# Side-chain chemistry at a nanobody interface with a YcgL domain

A surface that mixes carboxylates with hydrocarbon poses a chemical problem: a binder must cover the nonpolar groups without stranding charges away from water. The site considered here, on the gammaproteobacterial YcgL domain-containing protein CS022_00620, is such a surface. All structures and binding outcomes below come from computation, and none has been measured.

Target sequence: MFCAIYKSSKKDGMYLYVKNKDDFSDVPEVLLSNFGKPQFAMMLNLAKREKLAVVDIEKVRQSLDEEGFFLQMPPLPDQTLAHIRAQNTKL

Starting nanobody (VHH): QLQLVESGGGLVQAGGSLRLSCTASGSTSSMGWFRQGPGKEREFVAYIIILQGLIYYADSVKGRFTISRDNAKNTLYLQMNSLKSEDTAVYYCAARAPGPGREEVWGKGTRVTVSS

Co-folded model of the target and the binder:
Amino acid sequence: MFCAIYKSSKKDGMYLYVKNKDDFSDVPEVLLSNFGKPQFAMMLNLAKREKLAVVDIEKVRQSLDEEGFFLQMPPLPDQTLAHIRAQNTKL
Amino acid sequence: QLQLVESGGGLVQAGGSLRLSCTASGSTSSMGWFRQGPGKEREFVAYIIILQGLIYYADSVKGRFTISRDNAKNTLYLQMNSLKSEDTAVYYCAARAPGPGREEVWGKGTRVTVSS
């Protein structure tokens, strides 16, 4: 299974994975609007079980199969801080 | 064939609350709410991508509306709080089936009228 990976023009660190290069027909319009103009980054062969440093490759495969795309969210330093604050205030 | 049935619309005073329901007859990969007010184009309200757990809201409803789902009932909810007259519209549920062909389906809509 191959996928095409695009970088977001609006949000640093956000990447969109689709099954076919330049085919965004499975991506909801609201998501594309928030993502901005896709900037092609690379082709990836998921069948070869390449390591992905920040994403679970099996989740990528399942999302592409069932939903037609996968959205990789950027690392969220503020989310880590919010978790620490929430624990200190006893969620 | 995937089918969607909305319910929960009605007349409510401004500042009030309503909860809309949308029951799907089968599996869905994404679901959402759209609305069309008098003399306006249909606009996005809220959307969920189920497997990935991604939720999106229109700016006009953030903080007032909450989308949620009951997996056991195959039902999508829209909790609408602090309703304004501008929220008056027919609300449509939309969903996509999972996998190849990803059929997009729309409900018939449920009317919400917000009186001042």

Numbering is sequential along each chain, without an antibody scheme. Every mutant is made from the working design, the best nanobody so far.

## Tyr56Met/Pro98Lys

Binder Tyr56 rests on target Leu31, and binder Pro98 grazes target Glu66. The pair of mutations is predicted to be harmless but offers no gain and is not kept. Met56 still covers target Leu31, suggesting that this contact needs no ring, while Lys98 finds no steady partner.

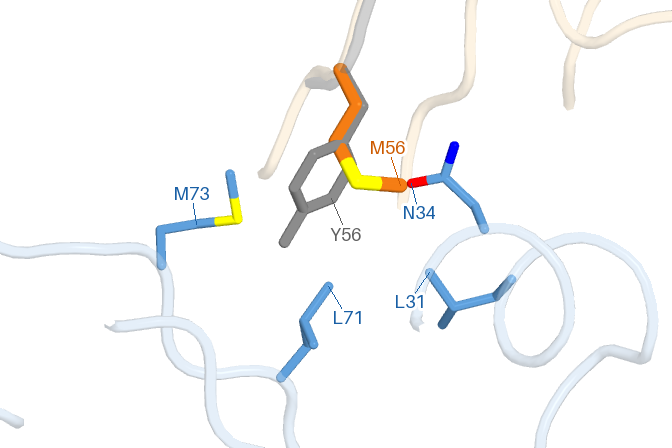
Tyr56Met, with the old binder laid onto the new pose, shows the old side chain in gray, the new in orange, and target Leu31, Asn34, Leu71 and Met73 in blue. These views use one predicted model apiece and draw its polar contacts as dashes; a bond that most other predictions lack is treated as absent in the text.

## Arg96Lys/Glu103Pro

Binder Arg96 hydrogen-bonds to the backbone of target Asp26; binder Glu103 has no stable contact. The mutant comes out level in the prediction and is set aside. Although the pose shifts, Lys96 keeps the bond and meets target Pro28, so one cationic donor apparently substitutes for another.

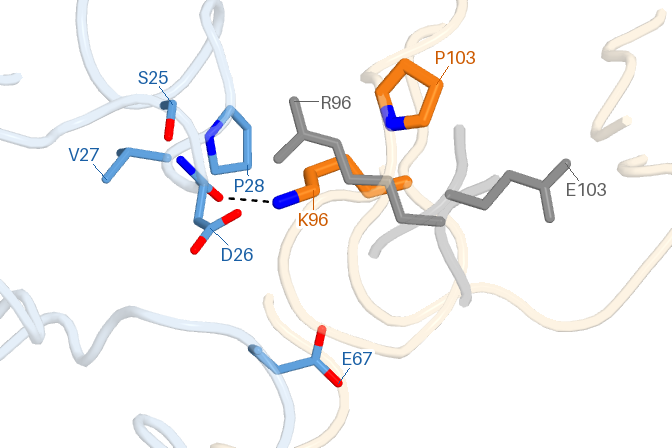
Arg96Lys/Glu103Pro is shown with target Ser25, Asp26 and Pro28.

## Ser29Thr/Ser30Gln

Binder Ser29 brushes target Glu66 and Glu67, while binder Ser30 lacks a steady partner. This mutant is expected to be a weaker binder. It has no reliable pose, so contacts cannot explain the loss.

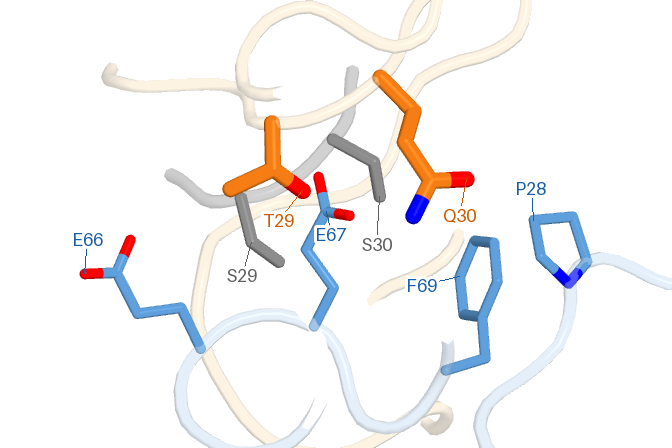
Ser29Thr/Ser30Gln appears with target Pro28, Glu66, Glu67 and Phe69.

## Leu51Gln/Tyr56Leu/Arg96Met

Binder Leu51 lies against target Gln62, Ser63 and Glu67; binder Tyr56 and Arg96 touch target Leu31 and Asp26, respectively. The combination comes out far behind in the prediction, with no dependable pose. Lost nonpolar surface and the missing donor at 96 may both contribute.

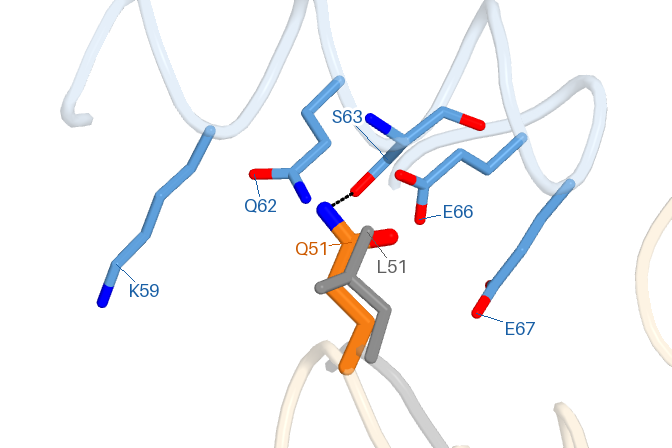
Leu51Gln is shown with target Gln62, Ser63 and Glu67.

## Leu51His/Gln52Gly/Tyr56Leu

Binder Leu51 covers the target helix around Ser63, and binder Tyr56 meets target Leu31. Binder Gln52 hydrogen-bonds to target Glu67 and the backbone of target Phe69 and Leu71. These mutations are predicted to be harmful. The pose is uncertain, but glycine cannot make glutamine's side-chain bonds, which is one plausible cost.

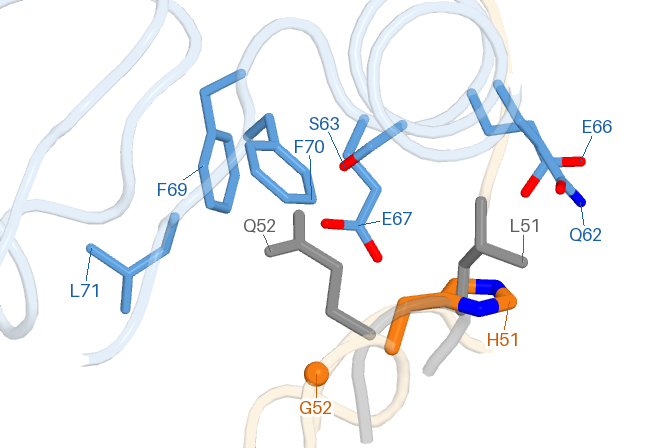
Leu51His/Gln52Gly appears with target Ser63, Glu67, Phe69 and Leu71.

## Ile49Asp/Ala97Val

Binder Ile49 sits on target Phe69, and binder Ala97 skims target Glu66. A much weaker binder is expected. No trustworthy pose emerges; burying a carboxylate against an aromatic ring is probably costly, though the valine's effect is not separated.

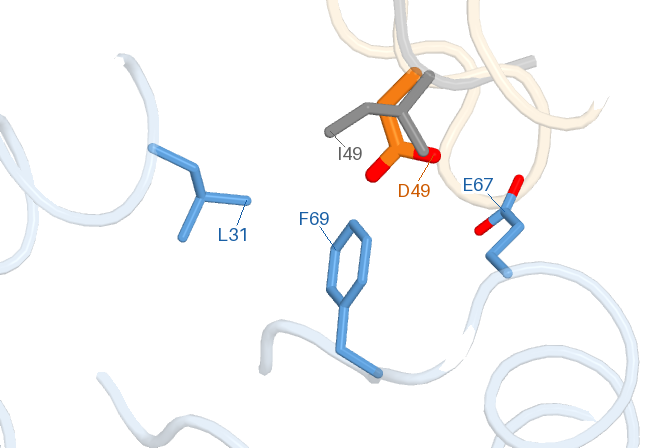
Ile49Asp, laid onto the earlier design's pose, is shown with target Leu31, Glu67 and Phe69.

## Ser30Met/Arg96Lys/Glu103Pro

Of these binder residues, only Arg96 has a steady contact, with the backbone of target Asp26. The mutant comes out ahead in the prediction and replaces the starting nanobody as the working design.

Met30 reaches target Pro28, Glu67 and Phe69. Target Asp26 gains a bond to the backbone of binder Gly101 and loses its salt bridge to binder Arg102. Because Arg96Lys/Glu103Pro alone is neutral, the gain points to methionine, whose flexible, nonpolar chain probably fills space beyond serine's reach.

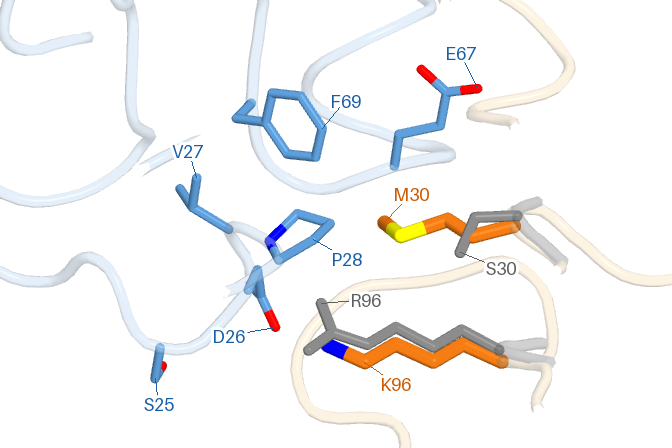
Ser30Met/Arg96Lys appears with target Asp26, Pro28, Glu67 and Phe69.

## Tyr47Phe/Gly101Lys

Binder Tyr47 covers target Pro28 and Val30, and the backbone of binder Gly101 bonds to target Asp26. The prediction is essentially unchanged, and neither mutation is kept. Phe47 preserves the packing, so the hydroxyl seems dispensable. Lys101 adds a salt bridge to target Asp23 and a hydrogen bond to target Ser25, perhaps offset by competition from water.

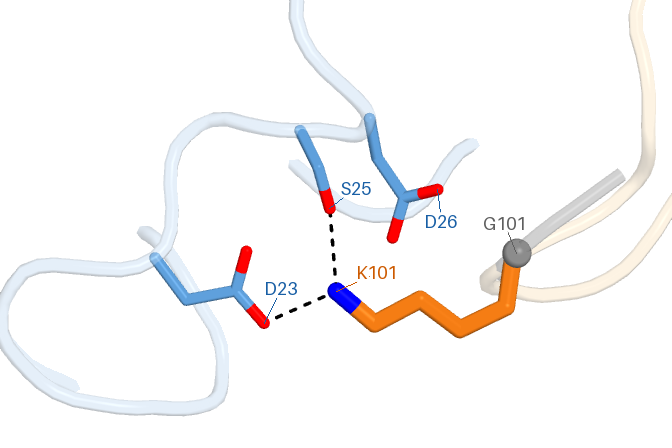
Gly101Lys is shown with target Asp23, Ser25 and Asp26.

## Ile50Phe

Binder Ile50 hydrogen-bonds through its backbone to target Glu67. The mutant is expected to be a stronger binder and becomes the working design. Phe50 only grazes that glutamate, so the contacts leave the gain unexplained.

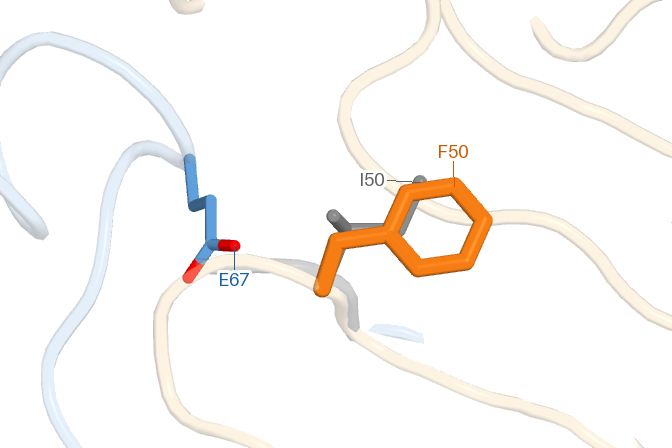
Ile50Phe appears beside target Glu67.

## Ile49Leu/Leu54Ile

Binder Ile49 now contacts target Pro28, Glu67 and Phe69, while binder Leu54 rests on target Leu71. Exchanging these isomers is predicted to be very harmful. The pose shifts: Leu49 meets target Leu31, Phe69 and Leu71, Ile54 moves to target Met73, and binder Gln52 loses its bonds to target Glu67 and Phe69. Side-chain branching may help position the loop.

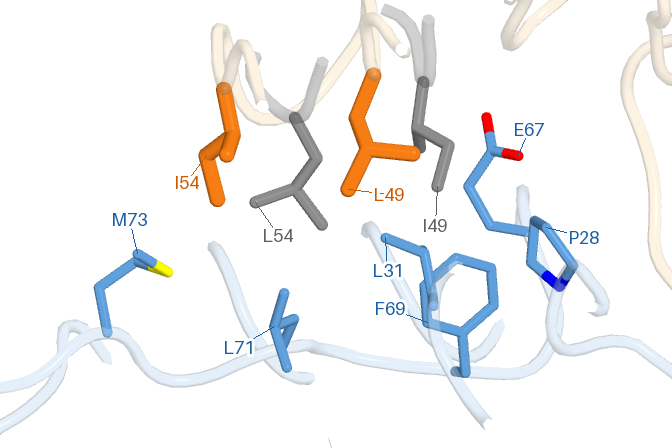
Ile49Leu/Leu54Ile is shown with target Leu31, Phe69, Leu71 and Met73.

## Phe50Arg

Binder Phe50 makes only glancing contact with target Glu67. Arginine comes out far behind in the prediction. It forms no salt bridge with target Glu66 or Glu67, and binder Ile49 loses contact with target Pro28 and Glu67. The charged chain may disturb neighbouring packing without compensation.

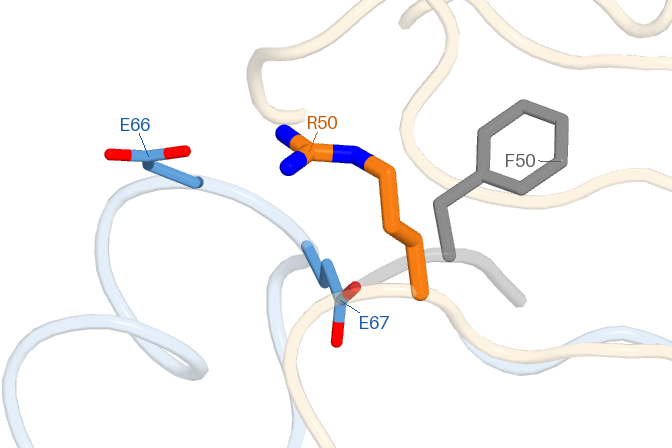
Phe50Arg appears with target Glu66 and Glu67.

## Phe50Leu/Pro100Tyr

Binder Phe50 brushes target Glu67, and binder Pro100 skims target Lys19, Asp26, Asp65 and Gly68. Predicted to be harmless but no better, the pair is not retained. Leu50 bonds through its backbone to target Glu67, and Tyr100 lies against target Lys19 and Asp26. The mutations could be individually neutral or could cancel.

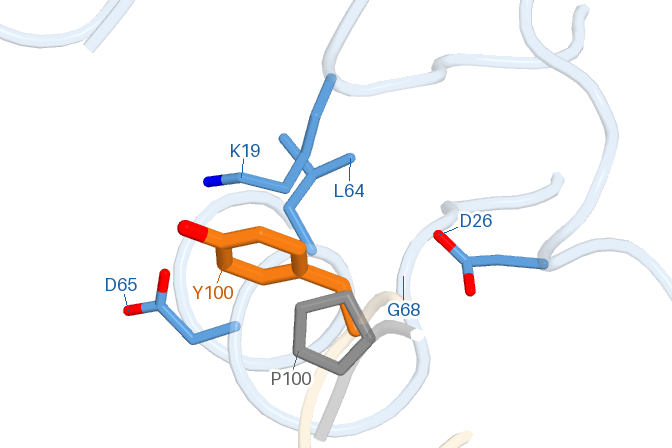
Pro100Tyr is shown with target Lys19, Asp26, Asp65 and Gly68.

## Ile49Leu/Leu51Ile

Binder Ile49 touches target Pro28, Glu67 and Phe69; binder Leu51 lies along the helix, its backbone bonded to target Glu67. This mutant is expected to be a far weaker binder. The pose shifts, Leu49 again turns toward target Leu31, and Ile51 keeps the packing but loses the bond. Leu49 is a recurring suspect, though not tested alone.

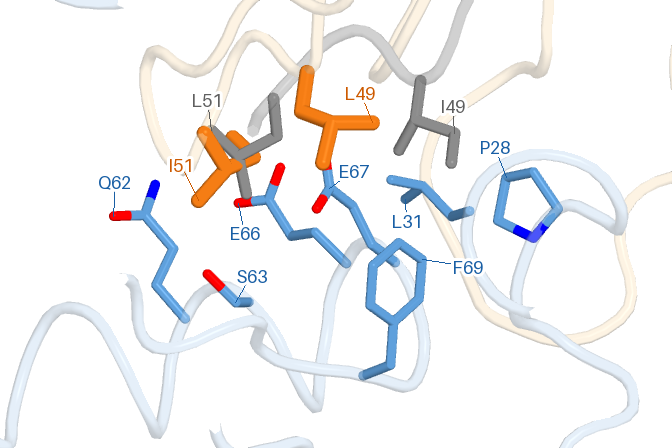
Ile49Leu/Leu51Ile appears with target Leu31, Ser63, Glu67 and Phe69.

## Ser29Phe/Pro98Gln

Binder Ser29 lightly touches target Glu66 and Glu67, and binder Pro98 just reaches the former. The prediction puts this mutant far behind. Without a credible pose, crowding at 29 and lost rigidity at 98 remain conjectures.

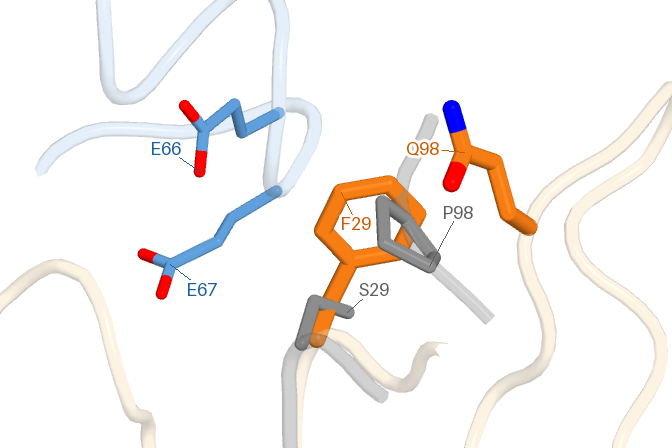
Ser29Phe/Pro98Gln, laid onto the earlier design's pose, is shown with target Glu66 and Glu67.

## Leu51Tyr/Pro100Glu

Binder Leu51 contacts target Gln62, Ser63, Glu66 and Glu67, while binder Pro100 sits loosely near target Lys19 and Asp26. Together the mutations are predicted to be helpful, and both enter the working design.

Tyr51 keeps the backbone bond to target Glu67 and extends along the helix to target Lys59. Glu100 forms a salt bridge with target Lys19, despite the nearby like charge of target Asp26. Either the ring's reach or the charge pair could supply the gain.

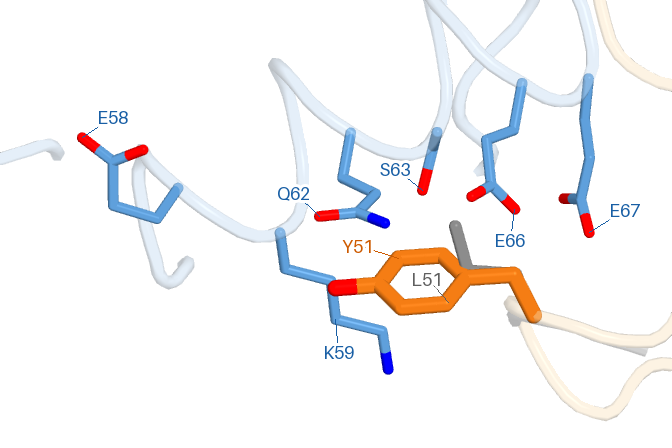
Leu51Tyr appears with target Lys59, Gln62, Ser63 and Glu67.

## Ile49Thr

Binder Ile49 now rests against target Glu67 and Phe69. This single mutation is predicted to be very harmful and leaves no reliable pose. Threonine retains the branching but is smaller and polar, suggesting that nonpolar bulk matters here.

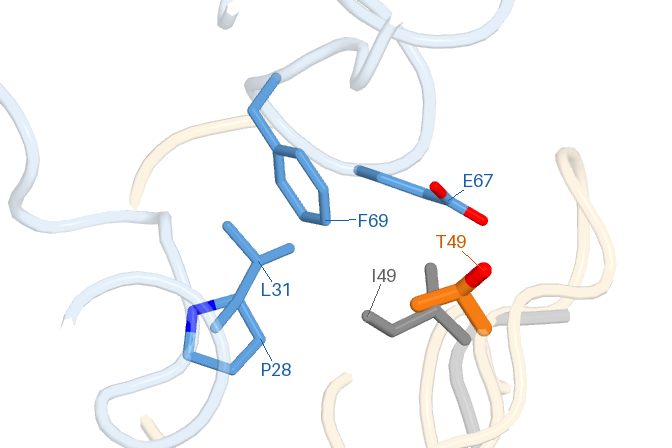
Ile49Thr is shown with target Pro28, Leu31, Glu67 and Phe69.

## Phe50Tyr

Binder Phe50 only skims target Glu67. With tyrosine, a much weaker binder is expected. Tyr50 gains a backbone bond to that glutamate, while binder Tyr56 loses target Val30 and Asn34. The contacts do not clearly explain so large a loss, but this result and arginine's suggest that polar groups suit position 50 poorly.

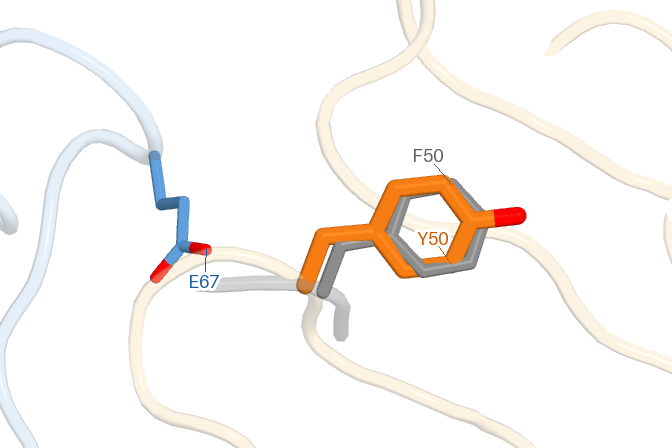
Phe50Tyr appears beside target Glu67.

## Tyr47Phe/Gln52Trp/Lys96Arg

Binder Tyr47 covers target Pro28 and Val30, binder Gln52 bonds to target Glu67, Phe69 and Leu71, and binder Lys96 grazes target Ser25 and Asp26. The mutant comes out far behind in the prediction, with its pose unresolved. Since Phe47 and Arg96 are tolerated in other backgrounds, the likeliest cause is a bulky indole replacing the hydrogen-bonding amide.

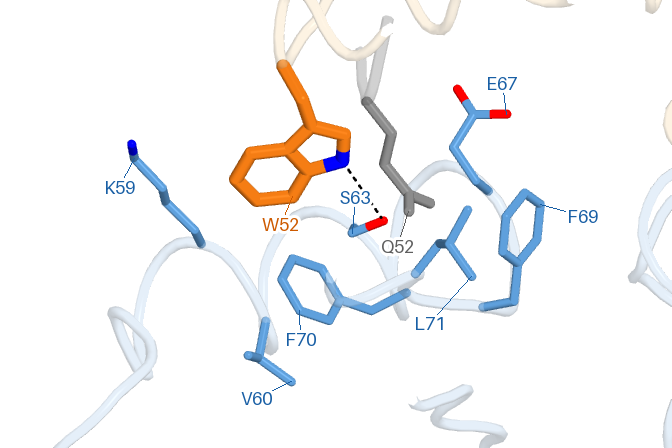
Gln52Trp is shown with target Ser63, Glu67, Phe69, Phe70 and Leu71.

## Ser30Met/Ile50Phe/Leu51Tyr/Arg96Lys/Pro100Glu/Glu103Pro

The best design carries these mutations. It is expected to be a much stronger binder than the starting nanobody, and its interface is modelled with moderate confidence.

Final sequence: QLQLVESGGGLVQAGGSLRLSCTASGSTSMMGWFRQGPGKEREFVAYIIFYQGLIYYADSVKGRFTISRDNAKNTLYLQMNSLKSEDTAVYYCAAKAPGEGRPEVWGKGTRVTVSS

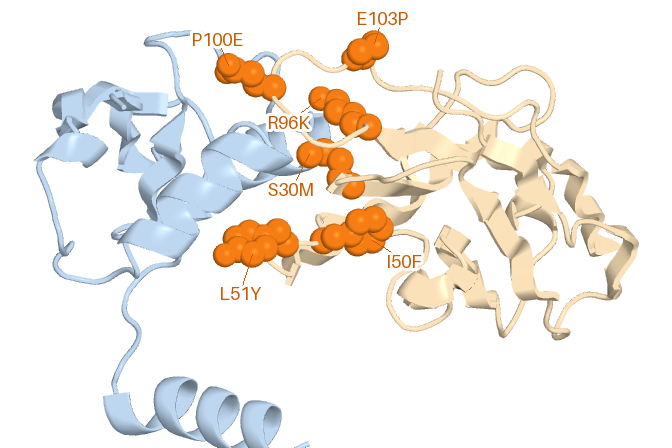
The final complex shows the target in pale blue and the binder in pale orange, with side chains that differ from the start as orange spheres.

## What the target wants from a binder

The predictions favor a closely fitted nonpolar core: binder Ile49 on target Phe69, and a long, flexible Met30 on target Pro28 and Glu67. Around it, binder Phe44, Tyr47 and Tyr56 cover the target's Pro28, Val30 and Leu31 patch, and binder Leu54 covers target Leu71.

They also favor glutamine at binder position 52, bonded to the backbone of target Phe69 and Leu71, and a nonpolar residue such as phenylalanine at 50. Binder Tyr51 along the helix and Glu100 opposite target Lys19 are favored as a pair.

The predictions argue against polar side chains at binder positions 49 and 50. Combined mutations also suggest avoiding leucine at 49, replacement of Gln52 and added bulk at 29. Positive charge added merely to match the target's acidic residues brings no predicted benefit in these mutants.